# Side-chain replacements in a nanobody against UPF0235 protein DX908_06350

The target was UPF0235 protein DX908_06350 from Alphaproteobacteria, modelled with this sequence: MSENAPTLLLRVTPGAASAGLAGIWESPEGERRLIVRVTAAPEKGKANKAVVTLIAKELGVAKSSVSVVSGETDRNKVLRIDAEGAGDAIARLMAEAAAR

The starting nanobody (VHH) was: QVQLVESGGGLVQPGGSLRLSCAASGFTSIPYVILAMGWFRQAPGQGLEAVAAILISKGSLYYADSVKGRFTISRDNSKNTLYLQMNSLRAEDTAVYYCAAIVLFLLRGNLVTLYWGQGTLVTVSS

Modelled complex:
């Protein structure tokens, strides 16, 4: 079993003009989420596939290591990254996103 | 919950030096690991700029091109304290400097999240 498969909180914008990371969103309650834009429409799992593909690419991990574990039909999603070195990869990605 | 407290800002002349500190603390029963710490800055009327960072597990360092050779990021391995030594300061370095930490919470779905400090002002003026 993978050791500590970390999870990552996302705020997804489907139907965007371009795909990519767009900073860190903070909810009124102080929850912080990585902002992810995808061009895919929200229905029929298209947005989820696009999000998994984008996050796997940004982290440099296999798509099969990335899964949506919460928020399948919600723009507030939780992903699990079950890959070696995932914690460090996520940390790099979040630091880059915070600077945008 | 983890808290970050910056200190060491102030007024300094061009060419001078300052050392910023950031103490990470938290009183929680939930175990956590700090994955990365770093410094960002925001000058008046400007966006947020990444200045320097450490990825903790490998000790990998990042510096913005504008500060390479002048600033040094370091960390006290026993105290979760982050430092930024700023030498050869210029007027362009005037900004509020924020400490940030990226934290993995164990036993809560292994959540990764980011914390910011409240900032410390650095003013470089003759």
């Amino acid at each position: 079993m993978s050791e500590n498969a970390p999870t990552l909180l996302l705020r997804v914008t489907p139907g965007a003009a371009s795909a990519g990371l767009a900073g860190i969103w903070e909810s009124p309650e102080g929850e912080r989420r990585l902002i992810v834009r995808v061009t895919a429409a929200p229905e029929k799992g298209k947005a989820n596939k696009a999000v998994v593909t984008l996050i796997a690419k940004e982290l440099g991990v296999a798509k099969s290591s990335v899964s949506v574990v919460s928020g399948e039909t919600d723009r507030n999603k939780v992903l699990r990254i079950d890959a070696e070195g995932a914690g460090d990869a996520i940390a790099r990605l979040m630091a880059e996103a915070a600077a945008r | 919950q983890v808290q970050l407290v910056e200190s060491g800002g102030g007024l300094v002349q061009p060419g001078g030096s300052l050392r910023l500190s950031c103490a990470a603390s938290g009183f929680t029963s939930i175990p956590y690991v700090i994955l990365a710490m770093g410094w960002f800055r925001q000058a008046p009327g400007q966006g947020l700029e990444a200045v320097a960072a450490i990825l903790i597990s490998k000790g990998s360092l990042y510096y913005a091109d504008s500060v390479k050779g002048r600033f040094t990021i370091s960390r006290d391995n026993s105290k979760n304290t982050l430092y930024l030594q700023m030498n050869s300061l210029r007027a362009e370095d005037t900004a509020v400097y924020y400490c940030a930490a990226i934290v993995l919470f164990l036993l809560r779905g292994n959540l990764v999240t980011l914390y910011w400090g409240q900032g410390t002002l650095v003013t470089v003026s003759s």

The site combined a target helix, spanning Gly87 to Ala99, with an N-terminal loop leading into the strand residues Thr7 and Leu9, and the nearby Arg32. The nanobody's CDR3 ran alongside the N-terminal segment, while all three CDRs and the framework met the helix. Residues are numbered sequentially along each chain, not by an antibody scheme.

All structures and binding effects were computed rather than measured, and may be mistaken. Each variant was compared with its parent, the best design at that point.

## Val112Ala

Predicted binding was greatly reduced by Val112Ala in CDR3. The parent's valine lay against target Ile90 and formed a main-chain hydrogen bond with target Thr7, whereas the variant could not be placed reliably. Alanine retains the same backbone groups, so lost hydrophobic packing was the likelier cause.

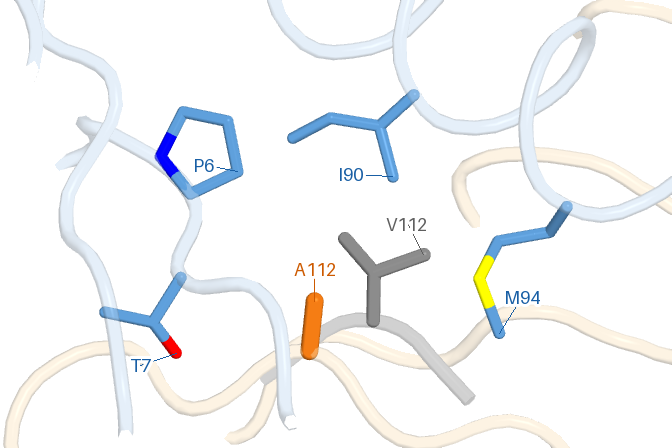
Val112Ala, with the old side chain gray, the new one orange, and target Pro6, Thr7, Ile90 and Met94 blue. These views use one predicted model apiece and draw its polar contacts as dashes; the discussion ignores those that don't recur across predictions.

## Asn110Val

The CDR3 variant Asn110Val was far less likely to bind, by the model. Asparagine had rested along target Asn4, Ala5 and Pro6, hydrogen-bonding to the Ala5 backbone and pairing its own backbone with Thr7. No dependable complex emerged with valine, whose branched side chain cannot form hydrogen bonds.

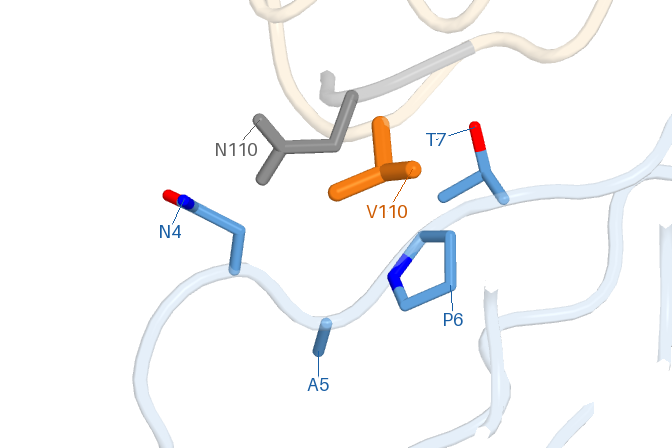
Asn110Val, superimposed on the parent's pose, beside target Asn4, Ala5, Pro6 and Thr7.

## Val112Gln

With Val112Gln, predicted affinity was much lower, and the binding mode became uncertain. A long polar side chain had taken the place of valine beside target Ile90. Together with the alanine result, this suggested a need for compact hydrophobic bulk.

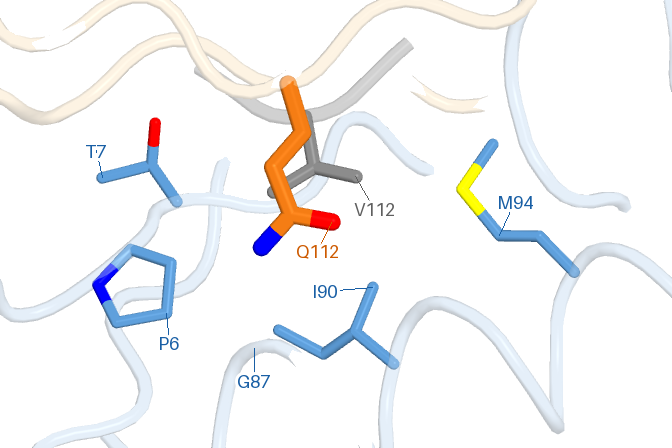
Val112Gln, overlaid on the parent's pose, near target Thr7, Gly87, Ile90 and Met94.

## Asn110Asp

Asn110Asp was predicted to be strongly deleterious. The variant had no trustworthy pose from which to read contacts. Aspartate resembles asparagine in shape but exchanges a hydrogen-bond donor for a negative charge, which may have suited the target's loop backbone poorly.

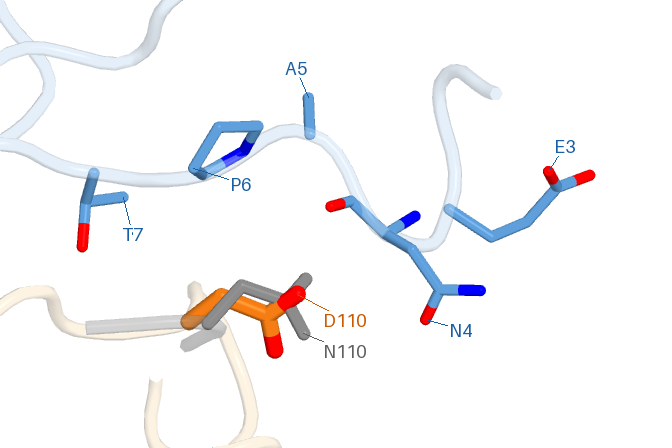
Asn110Asp beside target residues Glu3 to Thr7.

## Gly109Leu

Gly109Leu, in CDR3, left predicted binding essentially unchanged. Both residues bonded to target Thr7 through their backbone, and the leucine side chain added no contact. Binder Asn110 switched its hydrogen bond from the backbone of target Ala5 to that of Asn4, and both it and binder Leu104 lost contact with target Pro6. Glycine was retained.

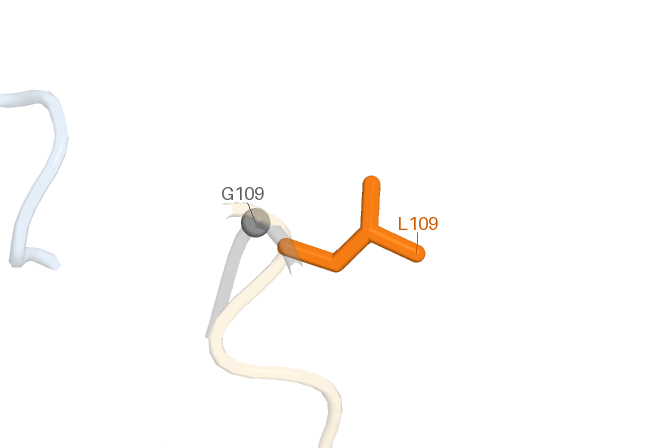
Gly109Leu, with no target residue near enough to be drawn.

## Leu114Tyr

Predicted affinity was lower for Leu114Tyr in CDR3. Leucine had touched target Met94 while its backbone bonded to target Arg32. The tyrosine variant's placement was unreliable, perhaps because the larger, rigid ring fitted poorly beside the helix.

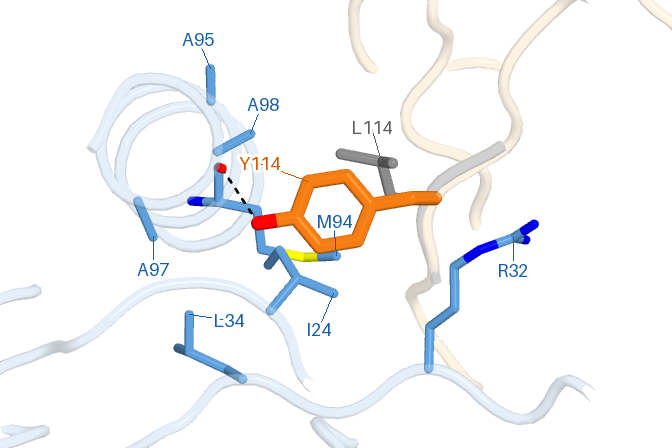
Leu114Tyr among target Ile24, Arg32, Leu34, Met94 and Ala98.

## Pro31Arg

Pro31Arg, in CDR1, improved predicted binding and was carried forward. Neither proline nor arginine touched the target consistently, so the contacts did not explain the gain. An indirect effect on loop conformation or overall charge was possible.

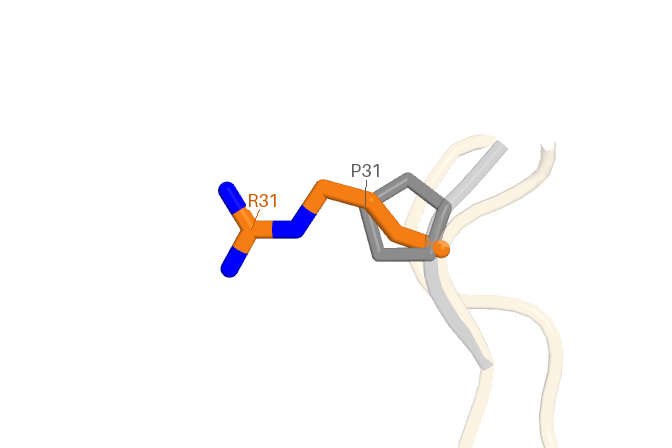
Pro31Arg, with no target residue within drawing distance.

## Ile102Phe

By the model, the CDR3 replacement Ile102Phe made binding much less likely. Isoleucine had sat against Ala91, Met94 and Ala95 of the target helix. Phenylalanine gave no convincing complex, suggesting that an aromatic ring was too bulky for this close approach.

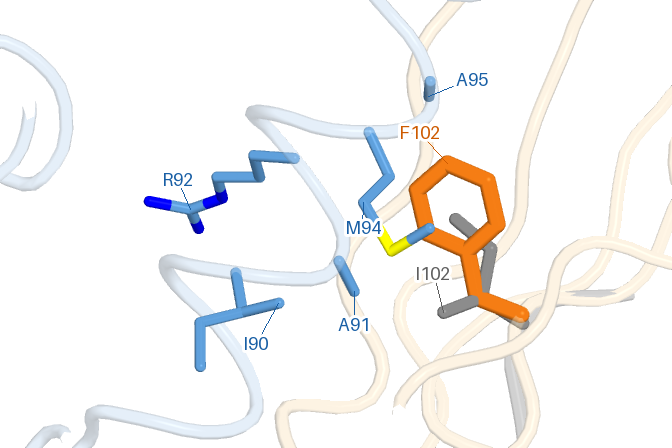
Ile102Phe, superimposed on the parent's pose, facing target Ala91, Met94 and Ala95.

## Leu104Met

Leu104Met, in CDR3, was predicted to be beneficial and joined Arg31 in the parent. Leucine had only grazed target Pro6 in the preceding parent, whereas methionine packed against it. The longer, flexible chain probably reached the proline ring more easily.

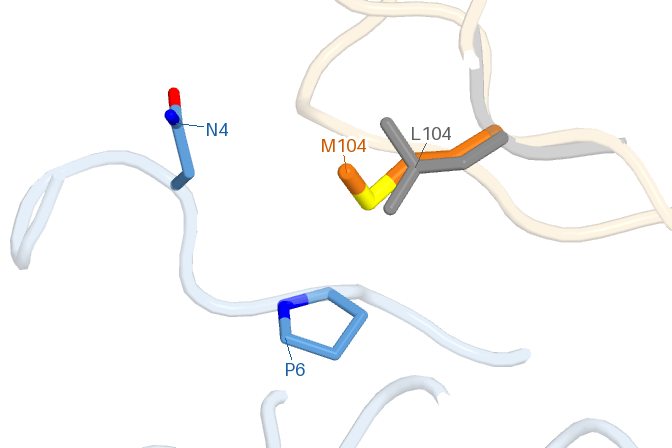
Leu104Met near target Asn4 and Pro6.

## Thr113Tyr

Predicted binding was reduced by Thr113Tyr in CDR3. Threonine had made marginal contact with target Arg32 and Met94. Tyrosine lay against Arg32 and hydrogen-bonded to the backbone of target Gly30 and Arg32. These added interactions left the decline unexplained.

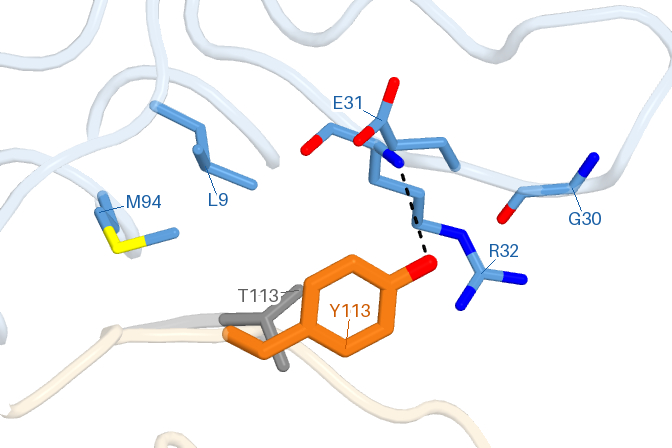
Thr113Tyr with target Gly30, Glu31, Arg32 and Met94.

## Leu55Glu

The CDR2 variant Leu55Glu had lower predicted affinity. Leucine had lightly brushed target Asp88, Ala91 and Arg92. Glutamate packed against Arg92 and formed a salt bridge with it, but also approached the negatively charged Asp88. Repulsion and the cost of desolvating a carboxylate may have outweighed the ion pair.

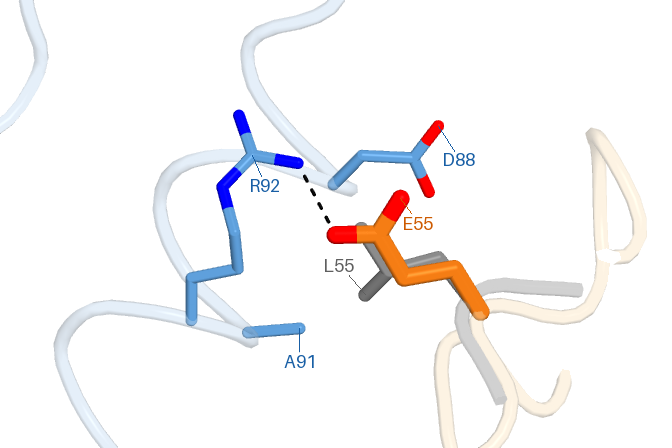
Leu55Glu opposite target Asp88, Ala91 and Arg92.

## Asn110Gln

Asn110Gln sharply reduced predicted binding. In this parent, asparagine hydrogen-bonded to the backbone of target Glu3 and Ala5. Glutamine bonded to that of Asn4 instead, while preserving the loop packing and the main-chain pairing with Thr7. Binder Leu111 also lost its backbone bond to target Thr7. The extra methylene seemingly displaced the amide and disturbed the neighbouring chain.

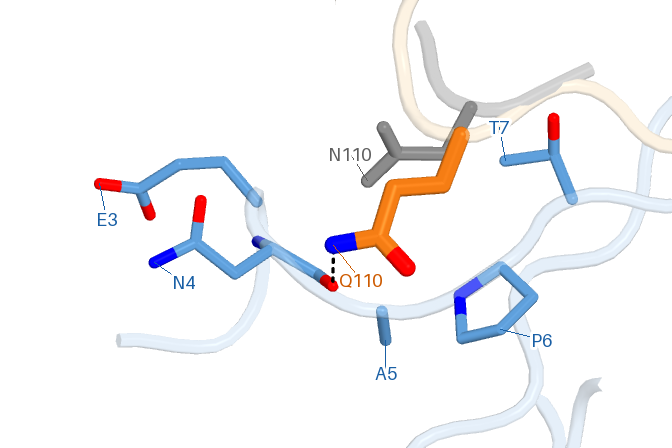
Asn110Gln alongside target Glu3, Asn4, Ala5, Pro6 and Thr7.

## Asn110Asp in the Pro31Arg/Leu104Met parent

Repeated in this background, Asn110Asp again gave much lower predicted affinity. This time its contacts could be read: aspartate kept the bonds to target Ala5 and Thr7, but lost the bond to the Glu3 backbone and the packing against Ala5. The missing donor, or a negative charge near target Glu3, may have been responsible.

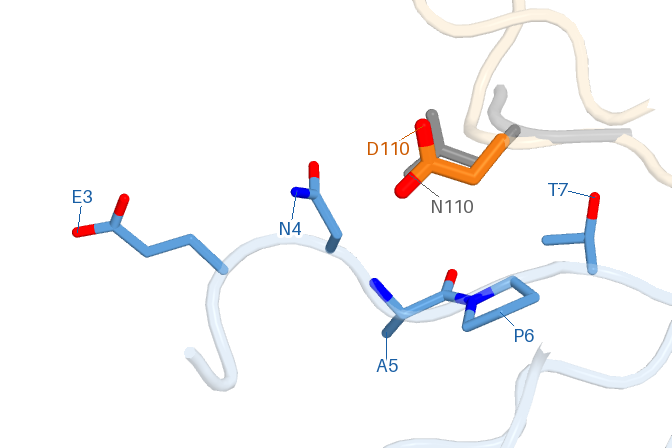
Asn110Asp with the target segment from Glu3 to Thr7.

## Leu114Met

Leu114Met was predicted to be roughly neutral and was not adopted. Leucine's only steady contact in this parent was its backbone bond to target Arg32. Methionine preserved that bond and also reached target Ala98, so a flexible nonpolar chain appeared acceptable without offering an advantage.

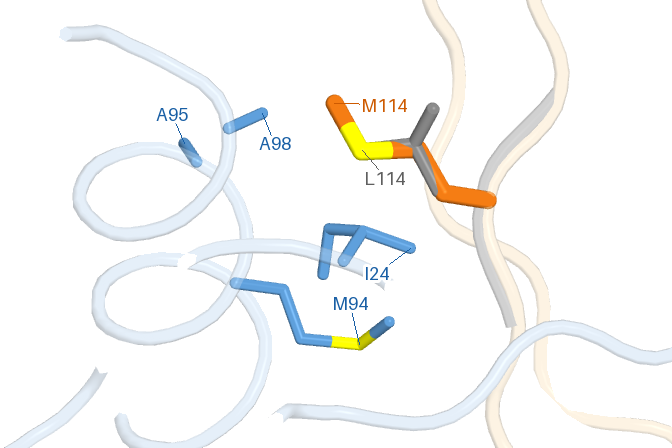
Leu114Met near target Ile24, Met94, Ala95 and Ala98.

## Leu114Gln

The model made Leu114Gln far less likely to bind than its parent. Glutamine lay against target Arg32 and Met94, and a side-chain hydrogen bond to Arg32 replaced the backbone one. Binder Asn110 gained a backbone bond to target Thr7, but binder Ile102 lost contact with target Ala95. Since the similarly sized methionine was tolerated, polarity was the probable liability.

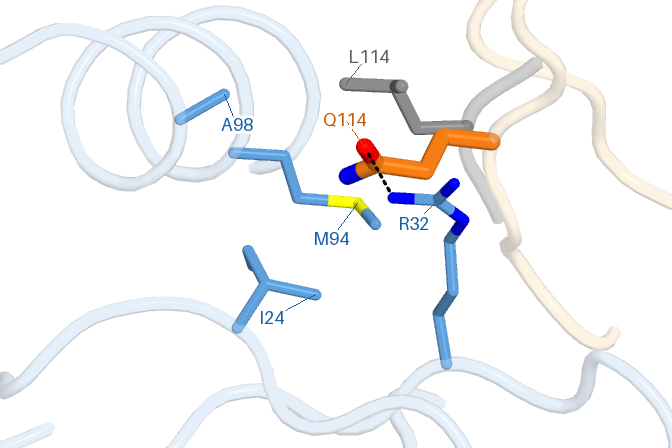
Leu114Gln amid target Ile24, Arg32, Met94 and Ala98.

## Leu114Arg

Predicted affinity fell steeply with Leu114Arg. No reliable pose remained in which to assess the parent's backbone bond to target Arg32. A long, charged side chain presumably matched these largely nonpolar surroundings poorly, in keeping with the glutamine result.

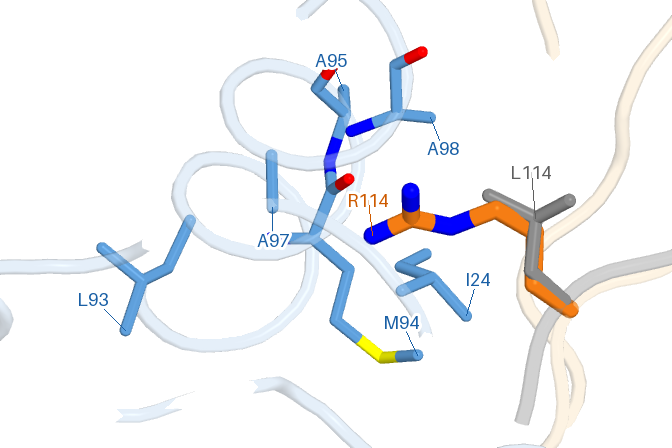
Leu114Arg, overlaid on the parent's pose, near target Ile24, Leu93, Met94 and Ala98.

## Ile102Met

A strongly deleterious effect was predicted for Ile102Met. Isoleucine's fit against target Ala91, Met94 and Ala95 gave way to an ill-defined complex. Methionine and phenylalanine are both hydrophobic, so this position seemed to depend on isoleucine's compact, branched shape as well.

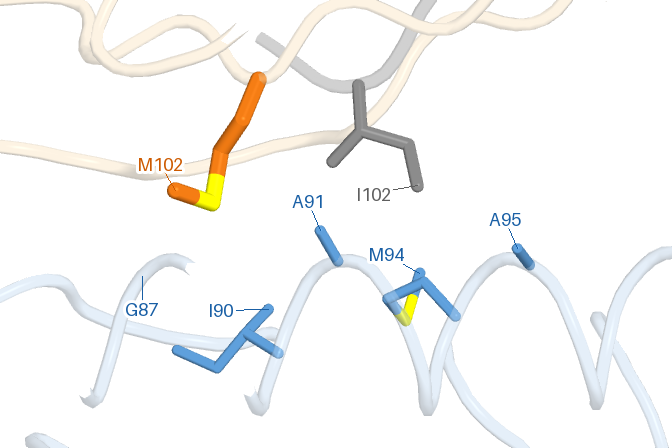
Ile102Met facing target Ile90, Ala91, Met94 and Ala95.

## Ala36Leu

Predicted binding was greatly improved by Ala36Leu in CDR1, and the variant became the parent. Alanine had scarcely reached target Ala91, whereas leucine covered both Ala91 and Ala95. Binder Leu55 also gained packing against target Asp88, although binder Asn110 ceased to pack against target Ala5 and Pro6. Leucine probably filled space left above the helix's small alanine side chains.

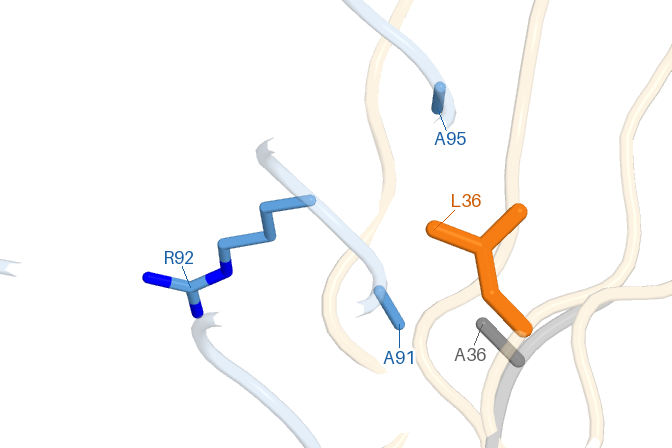
Ala36Leu opposite target Ala91, Arg92 and Ala95.

## Leu55Arg

With Leu55Arg, the nanobody was less likely to bind, by the model. Leucine had rested against target Asp88 and Arg92. Arginine formed a salt bridge with Asp88, which binder Lys58 now also touched, but lay against the positively charged Arg92. This mirrored the glutamate variant: either charge met both a partner and a like charge, which may explain why neutral leucine was preferred.

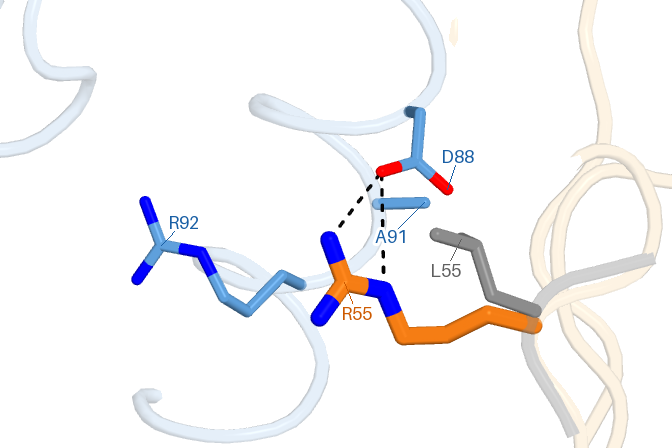
Leu55Arg beside target Asp88, Ala91 and Arg92.

## Pro31Arg/Ala36Leu/Leu104Met

The best design of the series carried Pro31Arg/Ala36Leu/Leu104Met. Its interface was confidently modelled, and its predicted binding was far better than that of the start.

Its sequence was: QVQLVESGGGLVQPGGSLRLSCAASGFTSIRYVILLMGWFRQAPGQGLEAVAAILISKGSLYYADSVKGRFTISRDNSKNTLYLQMNSLRAEDTAVYYCAAIVMFLLRGNLVTLYWGQGTLVTVSS

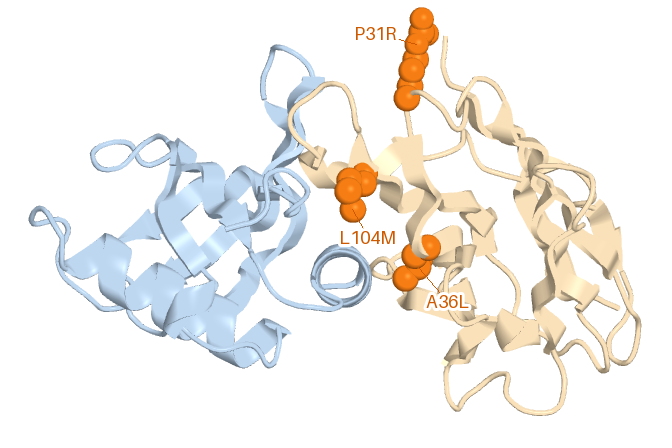
The whole final complex, with the target pale blue, the binder pale orange, and the side chains of Pro31Arg/Ala36Leu/Leu104Met as orange spheres.

## What the predictions favored

Against the target helix, the predictions favored a closely fitted hydrophobic surface. Binder Leu35, Leu36, Ile102 and Val112 covered the face from target Gly87 to Ala95, and framework Phe40 and Trp116 extended the cover toward Ala98 and Ala99. Leucine was much preferred to alanine at binder position 36, while 102 and 112 did best with their compact, branched residues. Beside target Asp88 and Arg92, the preferred arrangement was an uncharged binder Leu55, with Ser57 hydrogen-bonding to Asp88.

Along the target's N-terminal segment, the favored design bonded the CDR3 backbone to Thr7, set binder Met104 against Pro6 and binder Leu111 against Leu9, and offered the short, neutral amide of Asn110 to the loop backbone. Binder position 114 suited leucine or methionine, with its backbone bonded to target Arg32. Arginine was preferred to proline at binder position 31, without any steady contact.

The predictions argued against either charge at binder position 55, phenylalanine or methionine at 102, and a longer, charged or nonpolar residue at 110. They also disfavored a smaller or polar residue at 112, tyrosine at 113, and tyrosine, glutamine or arginine at 114. Nonpolar packing that fitted the surface was favored over the new salt bridges and side-chain hydrogen bonds tried here.